Stepwise mutation of a minibinder against a Rothia tetratricopeptide repeat protein

The binder covered a largely helical surface of a tetratricopeptide repeat protein from Rothia. This surface ran from a loop near the target's N-terminus, across exposed aromatic side chains and a polar stretch bearing positive charges, to a hydrophobic patch on the later helices. The binder, 64 residues long, met it with two helices.

Target sequence: MPRIINHKEFQAEFKGDPYFEAIELMWSGKAEKAMILLKPETSFRARTLQAEALARLGDFEVSFQAYRNLIDEFSGTSREATIRQHFGKALFLAQKINDALKQFELAYKLRRSFGADASLIESSVMAIKRCQEMLDMEVHINRT

Starting binder sequence: MKLTKEEVKEILKEKLWNVIDVFLDWHDFEPNPLSEEEIEKELQEIFEEYNKKFDEIDEMYKGE

All structures and binding outcomes below were computed, and none was measured. At each step, one or two mutations were made in the incumbent, the best design up to that point, and the variant was compared with it.

Step 1. Lysine was put in place of Phe47, a residue of the binder's second helix that lay against target Phe10 and Phe20. The mutation left the binder's predicted hold tighter than that of the starting design, and the variant became the incumbent. The pose shifted, with Lys47 resting on target Phe14 and Phe20. Binder Tyr50 and Phe54 gained contacts with the target's loop, while Leu16 and Trp17 lost some of theirs. The flexible hydrocarbon stem of lysine may have let the helix settle closer to that loop.

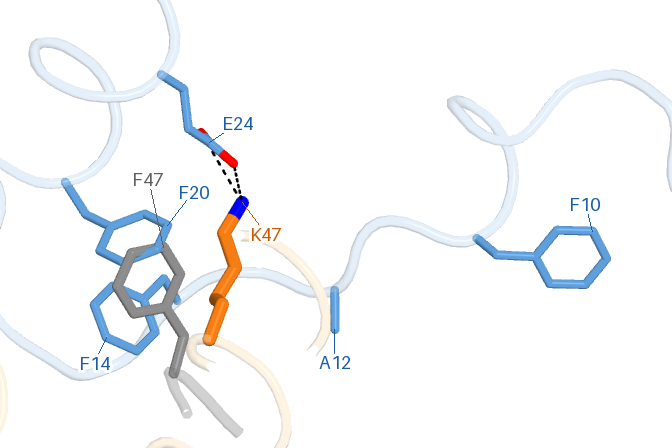
Lysine in place of Phe47 near target Phe10, Phe14 and Phe20, with the old side chain gray, the new one orange and target residues blue. Here and below, any dashes link polar atoms that lie close in one sampled model; the text follows the consensus of the predictions, so the two can differ.

Step 2. Methionine was put in place of Leu24, which touched target Trp27 from the first helix. The modelled effect was to leave binding about as it was, and the incumbent stood. Met24 kept the tryptophan contact and also reached target Ile23, suggesting that either hydrophobic side chain covered this spot adequately.

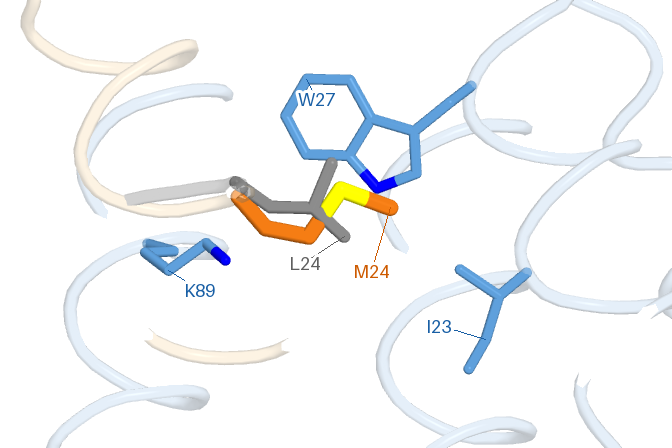
Methionine in place of Leu24, with target Ile23, Trp27 and Lys89.

Step 3. Threonine was put in place of Asp21, a first-helix residue hydrogen-bonded to target His86. Weaker binding was computed, and the mutation was dropped. Thr21 touched the histidine without bonding to it, and binder Asp25 and Asp28 also lost contacts, although Lys13 and Leu16 gained some. A carboxylate probably suited this basic neighborhood better than a neutral, branched side chain.

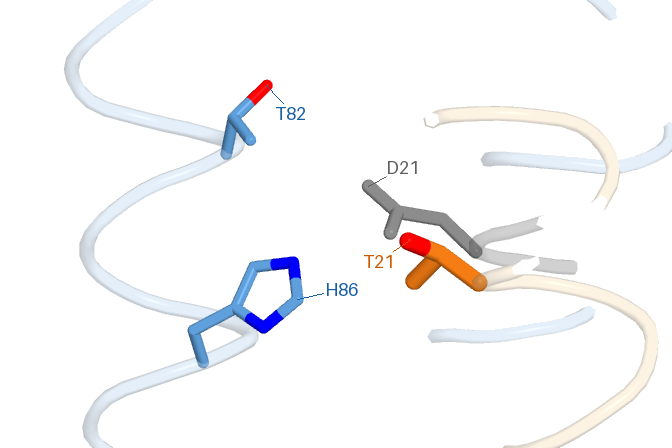
Threonine in place of Asp21, with target Thr82 and His86.

Step 4. Lysine in place of Ile39 was combined with glutamate in place of Gln44, both in the second helix. Ile39 had rested on target Trp27, and Gln44 had grazed target Phe10 and Glu24. The pair left the predicted hold much the same as the incumbent's and was not kept. Lys39 still met the tryptophan, presumably through its stem. Glu44 sat near the like charge of target Glu24, with no evident net penalty for the pair.

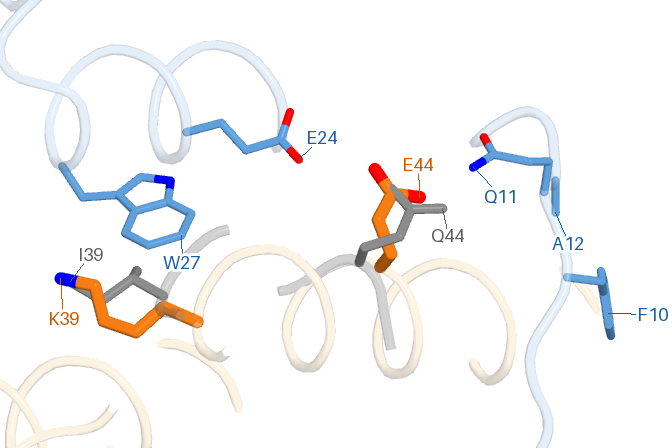
Lysine in place of Ile39 and glutamate in place of Gln44, with target Phe10, Glu24 and Trp27.

Step 5. Tyrosine in place of Glu40 was combined with phenylalanine in place of Leu43. In the second helix, Glu40 had only brushed target Gln11, whereas Leu43 had contacted target Phe20 and Glu24. Their predicted effect was to leave binding essentially unchanged, so the incumbent remained. Tyr40 found no stable partner, and Phe43 extended its reach to target Ile23 and Trp27. Why the broader contact brought no gain was unclear.

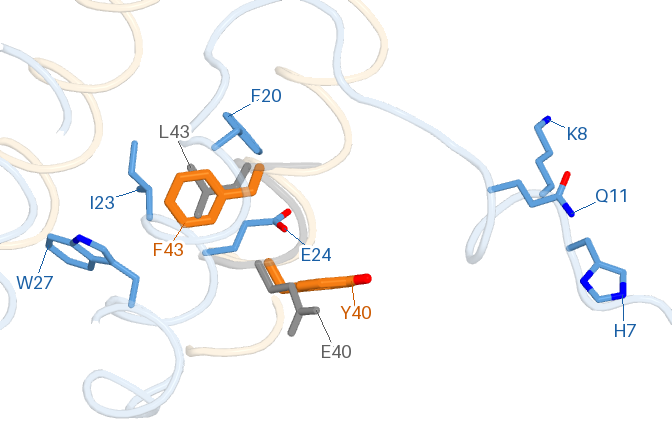
Tyrosine in place of Glu40 and phenylalanine in place of Leu43, with target Gln11, Phe20, Ile23, Glu24 and Trp27.

Step 6. Tyrosine was put in place of Phe29, and leucine in place of Glu36. Phe29, at the end of the first helix, had nestled among target Lys89, Phe92, Phe104, Ala127 and Arg130, while Glu36 in the second helix had touched target Ser28. The calculation gave weaker binding, and both mutations were discarded. Tyr29 lost target Phe92, and Leu36 added target Trp27. A hydroxyl may have fitted poorly in the largely hydrophobic pocket, but neither mutation was tested alone.

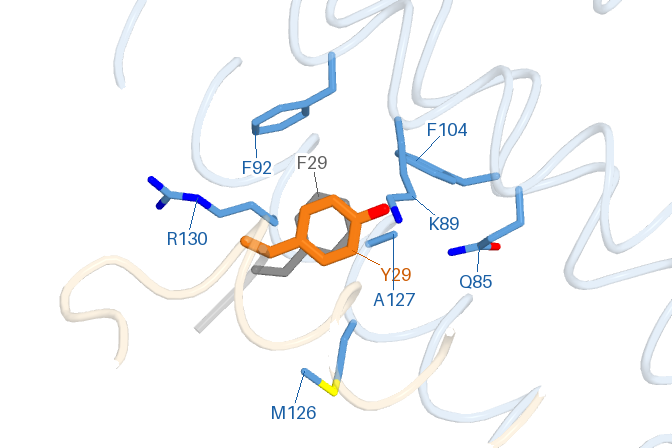
Tyrosine in place of Phe29, with target Lys89, Phe92, Phe104, Ala127 and Arg130.

Step 7. Threonine was put in place of Asp25, a first-helix residue that formed a salt bridge with target Lys89 and hydrogen bonds with target Gln85 and Ser123. This left the modelled hold looser than the incumbent's, and aspartate was retained. Thr25 hydrogen-bonded to the lysine and still touched the serine, but the salt bridge and the original hydrogen bonds were gone. A lone hydroxyl apparently could not replace a charged group serving several partners.

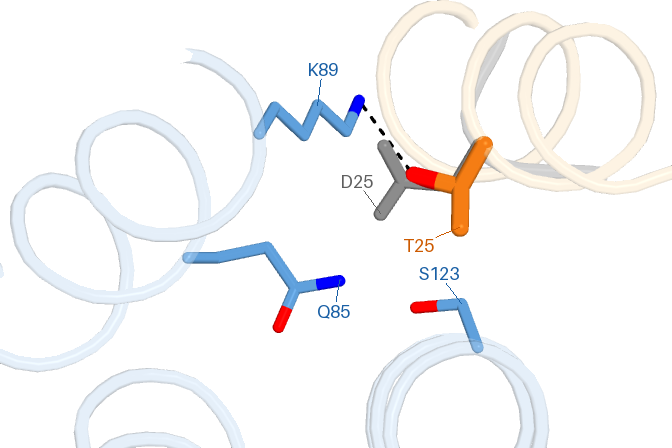
Threonine in place of Asp25, with target Gln85, Lys89 and Ser123.

Step 8. Glutamate in place of Asp28 was combined with isoleucine in place of Glu40. Asp28, late in the first helix, had formed a salt bridge with target Lys89, and Glu40 had made glancing contact with target Gln11. Together the mutations were predicted to strengthen binding, and the variant became the incumbent. Glu28 gave up the salt bridge and only skimmed target Trp27 and Phe92. Ile40 lay against target Glu24, which also gained a hydrogen bond from binder Gln44. Replacing an acid near Glu24 with a hydrophobic group may have helped, although the contributions were not separated.

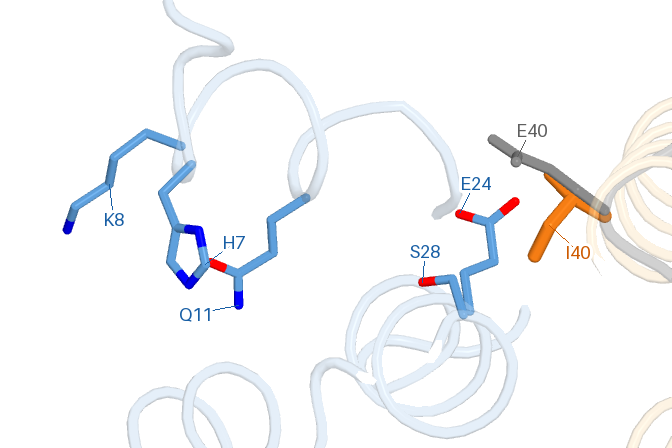
Isoleucine in place of Glu40, with target Gln11, Glu24 and Ser28.

Step 9. Proline was put in place of Glu28, which had scant contact with target Trp27 and Phe92. Much weaker binding was computed, and the variant was set aside. Pro28 rested on the tryptophan, and the contacts did not explain so large a loss. Proline lacks a backbone amide hydrogen and may have strained the helical turn that positioned binder Phe29.

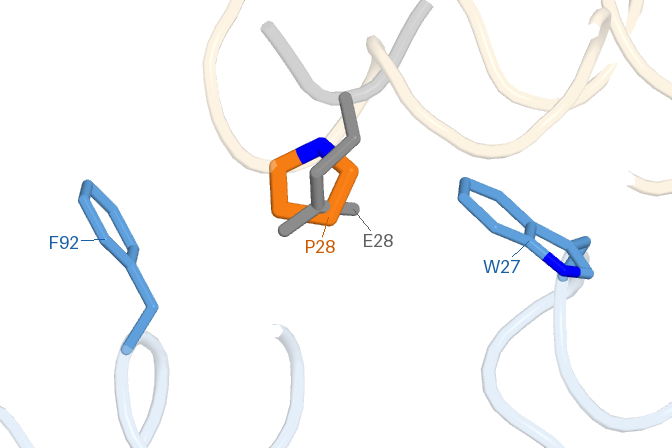
Proline in place of Glu28, with target Trp27 and Phe92.

Step 10. Aspartate was put in place of Leu16, which contacted Phe14 and Gly16 of the target's loop from the first helix. The mutation left the predicted hold far looser than the incumbent's and was not adopted. The pose shifted, Asp16 hydrogen-bonded to target Ser78, and binder Lys47 and Asn51 both lost target Phe14. A charge in place of the leucine probably disrupted the nonpolar cluster around that ring.

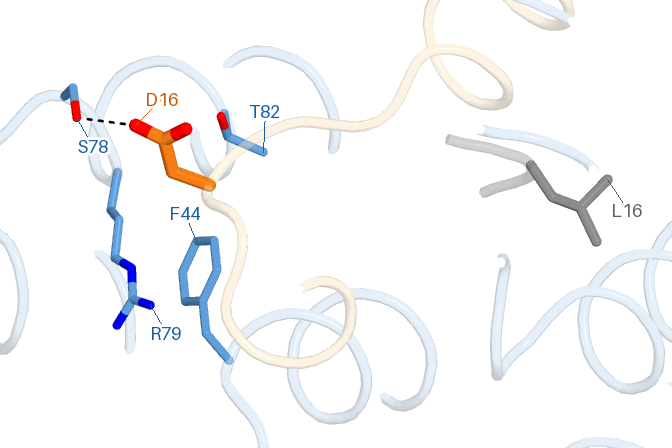
Aspartate in place of Leu16, with the old binder laid onto the new pose and target Phe44, Ser78, Arg79 and Thr82 drawn.

Step 11. Glutamate was put in place of Trp17, a first-helix residue lying against target Asp17 and Arg45. The computed effect on binding was negligible, and tryptophan stayed. Glu17 still touched the arginine, and binder Asp21 gained a salt bridge to it. Either the large ring contributed little or the new charge pairing offset its loss.

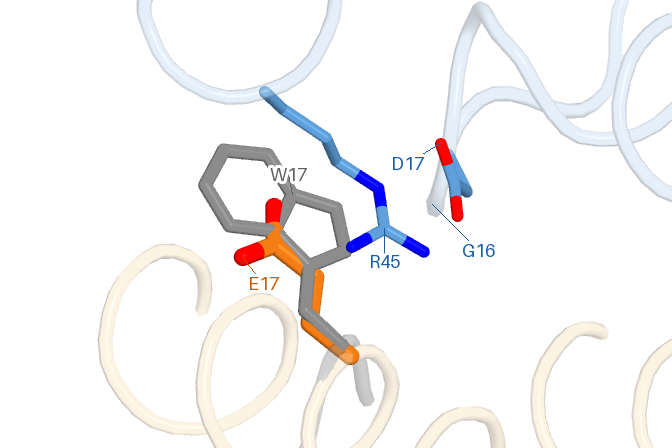
Glutamate in place of Trp17, with target Gly16, Asp17 and Arg45.

Step 12. Arginine was put in place of Lys13, which touched target Gly16 from the first helix. Essentially unaltered binding was computed, and the incumbent was kept. Arg13 preserved the contact and added a hydrogen bond to the glycine's backbone. At the rim of the interface, where water competes, such a bond may have been worth little.

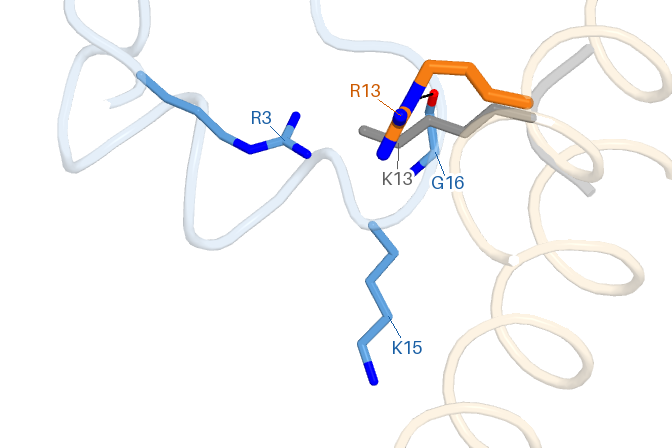
Arginine in place of Lys13, with target Arg3, Lys15 and Gly16.

Step 13. Glutamine was put in place of Glu28, the residue that skimmed target Trp27 and Phe92. This left the modelled hold about level with the incumbent's, and glutamate remained. Gln28 leaned on target Lys89. The position thus seemed not to need a negative charge, consistent with a backbone explanation for the proline result.

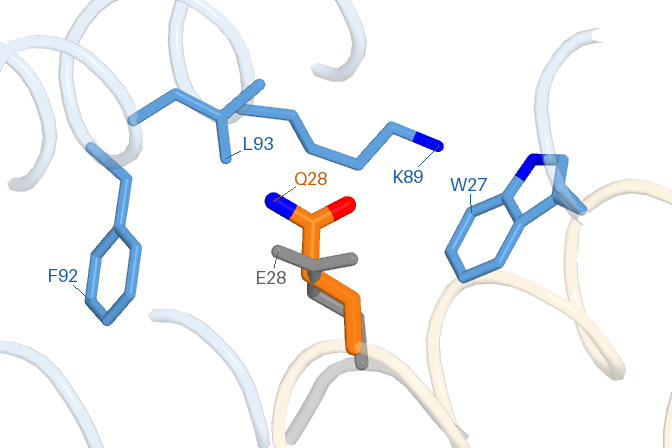
Glutamine in place of Glu28, with target Trp27, Lys89 and Phe92.

Step 14. Glycine was put in place of Glu30, which lay in the loop after the first helix and had no persistent target contact. The predicted effect was to strengthen binding, and the variant became the incumbent. The Gly30 backbone hydrogen-bonded to target Arg130, and neighboring Phe29 gained target Met126. Binder Leu16 and Ile20 also added contacts, while Asp25 lost some close contact with target Lys89. Glycine's conformational freedom probably let the backbone turn toward the arginine.

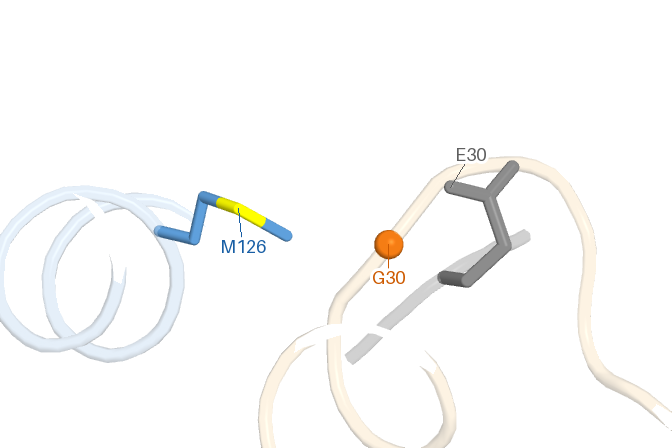
Glycine in place of Glu30, with target Met126.

Step 15. Glutamate in place of Trp17 was combined with aspartate in place of Gln44. Trp17 had contacted target Asp17 and Arg45, and Gln44 had hydrogen-bonded to target Glu24. Binding was computed to be about the same, and neither mutation was carried forward. Glu17 formed a salt bridge with target Arg45 and touched target Tyr19, whereas Asp44 traded the hydrogen bond for a nearby like charge. The effects may have cancelled, or both may have been small.

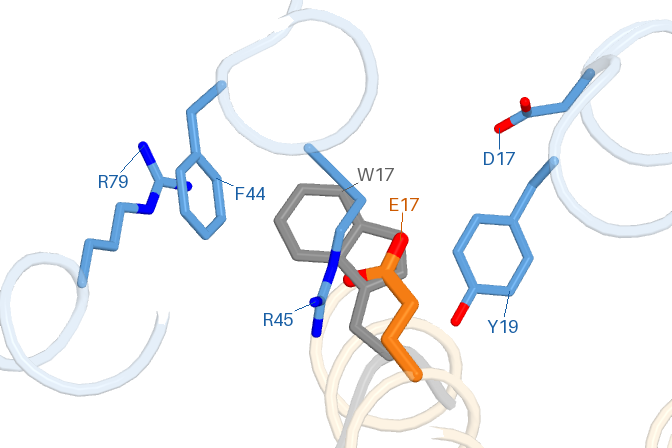
Glutamate in place of Trp17, with target Asp17, Tyr19 and Arg45.

Step 16. Methionine was put in place of Phe54, which covered target Lys15 and Gly16 from late in the second helix. The mutation left the predicted hold looser than the incumbent's and was dropped. Met54 made no lasting contact, binder Leu16 lost target Gly16 and Asp17, and binder Leu43 lost target Glu24. The flat ring probably lay against the loop in a way that a flexible chain could not.

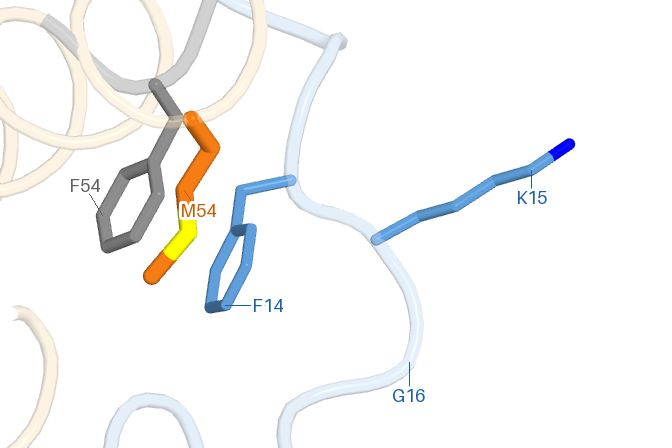
Methionine in place of Phe54, with target Phe14, Lys15 and Gly16.

Step 17. Methionine in place of Ile40 was combined with leucine in place of Phe54. Ile40 had touched target Glu24, and Phe54 target Lys15 and Gly16. The pair was predicted to weaken binding, and the incumbent stood. Met40 additionally reached target Trp27 and Ser28, and binder Lys47 gained a salt bridge with target Glu24. Leu54, however, had no stable contact, and the losses at binder Leu16 and Leu43 recurred. The resemblance to step 16 suggested the missing ring as the cause, without excluding an effect of Met40.

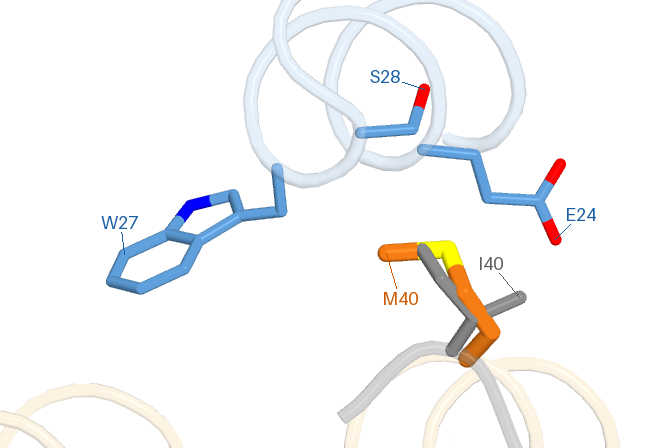
Methionine in place of Ile40, with target Glu24, Trp27 and Ser28.

The best design overall came from step 14 and carried lysine in place of Phe47, glutamate in place of Asp28, isoleucine in place of Glu40 and glycine in place of Glu30. Its interface was modelled with confidence, and its predicted binding was far stronger than that of the starting design.

Final binder sequence: MKLTKEEVKEILKEKLWNVIDVFLDWHEFGPNPLSEEEIIKELQEIKEEYNKKFDEIDEMYKGE

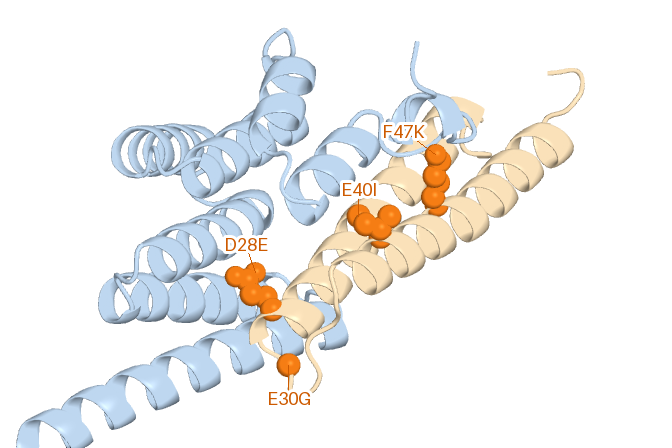
The whole final complex, with the target pale blue, the binder pale orange and the side chains that differ from the start as orange spheres.

The predictions favored a binder secured at both ends of a polar center. At the target's Phe14 to Asp17 loop, they favored hydrophobic Leu16, aromatic Phe54 and lysine over phenylalanine at binder position 47. In the center, they favored the carboxylates of binder Asp21, facing target Arg45 and His86, and Asp25, facing target Gln85 and Lys89. At the far end, binder Phe29 filled the pocket lined by target Phe92, Phe104 and Met126, and glycine at position 30 offered its backbone to target Arg130. Isoleucine at binder position 40, beside target Glu24, was favored only as part of a pair.

Binder positions 13, 17, 24, 39, 43 and 44 tolerated the substitutions tried, and added contacts did not reliably improve predicted binding. The predictions disfavored aspartate at position 16 and proline at 28 most strongly, followed by threonine at 21 or 25 and loss of the ring at 54. Tyrosine at 29 was also suspect, although it was tested only alongside another mutation.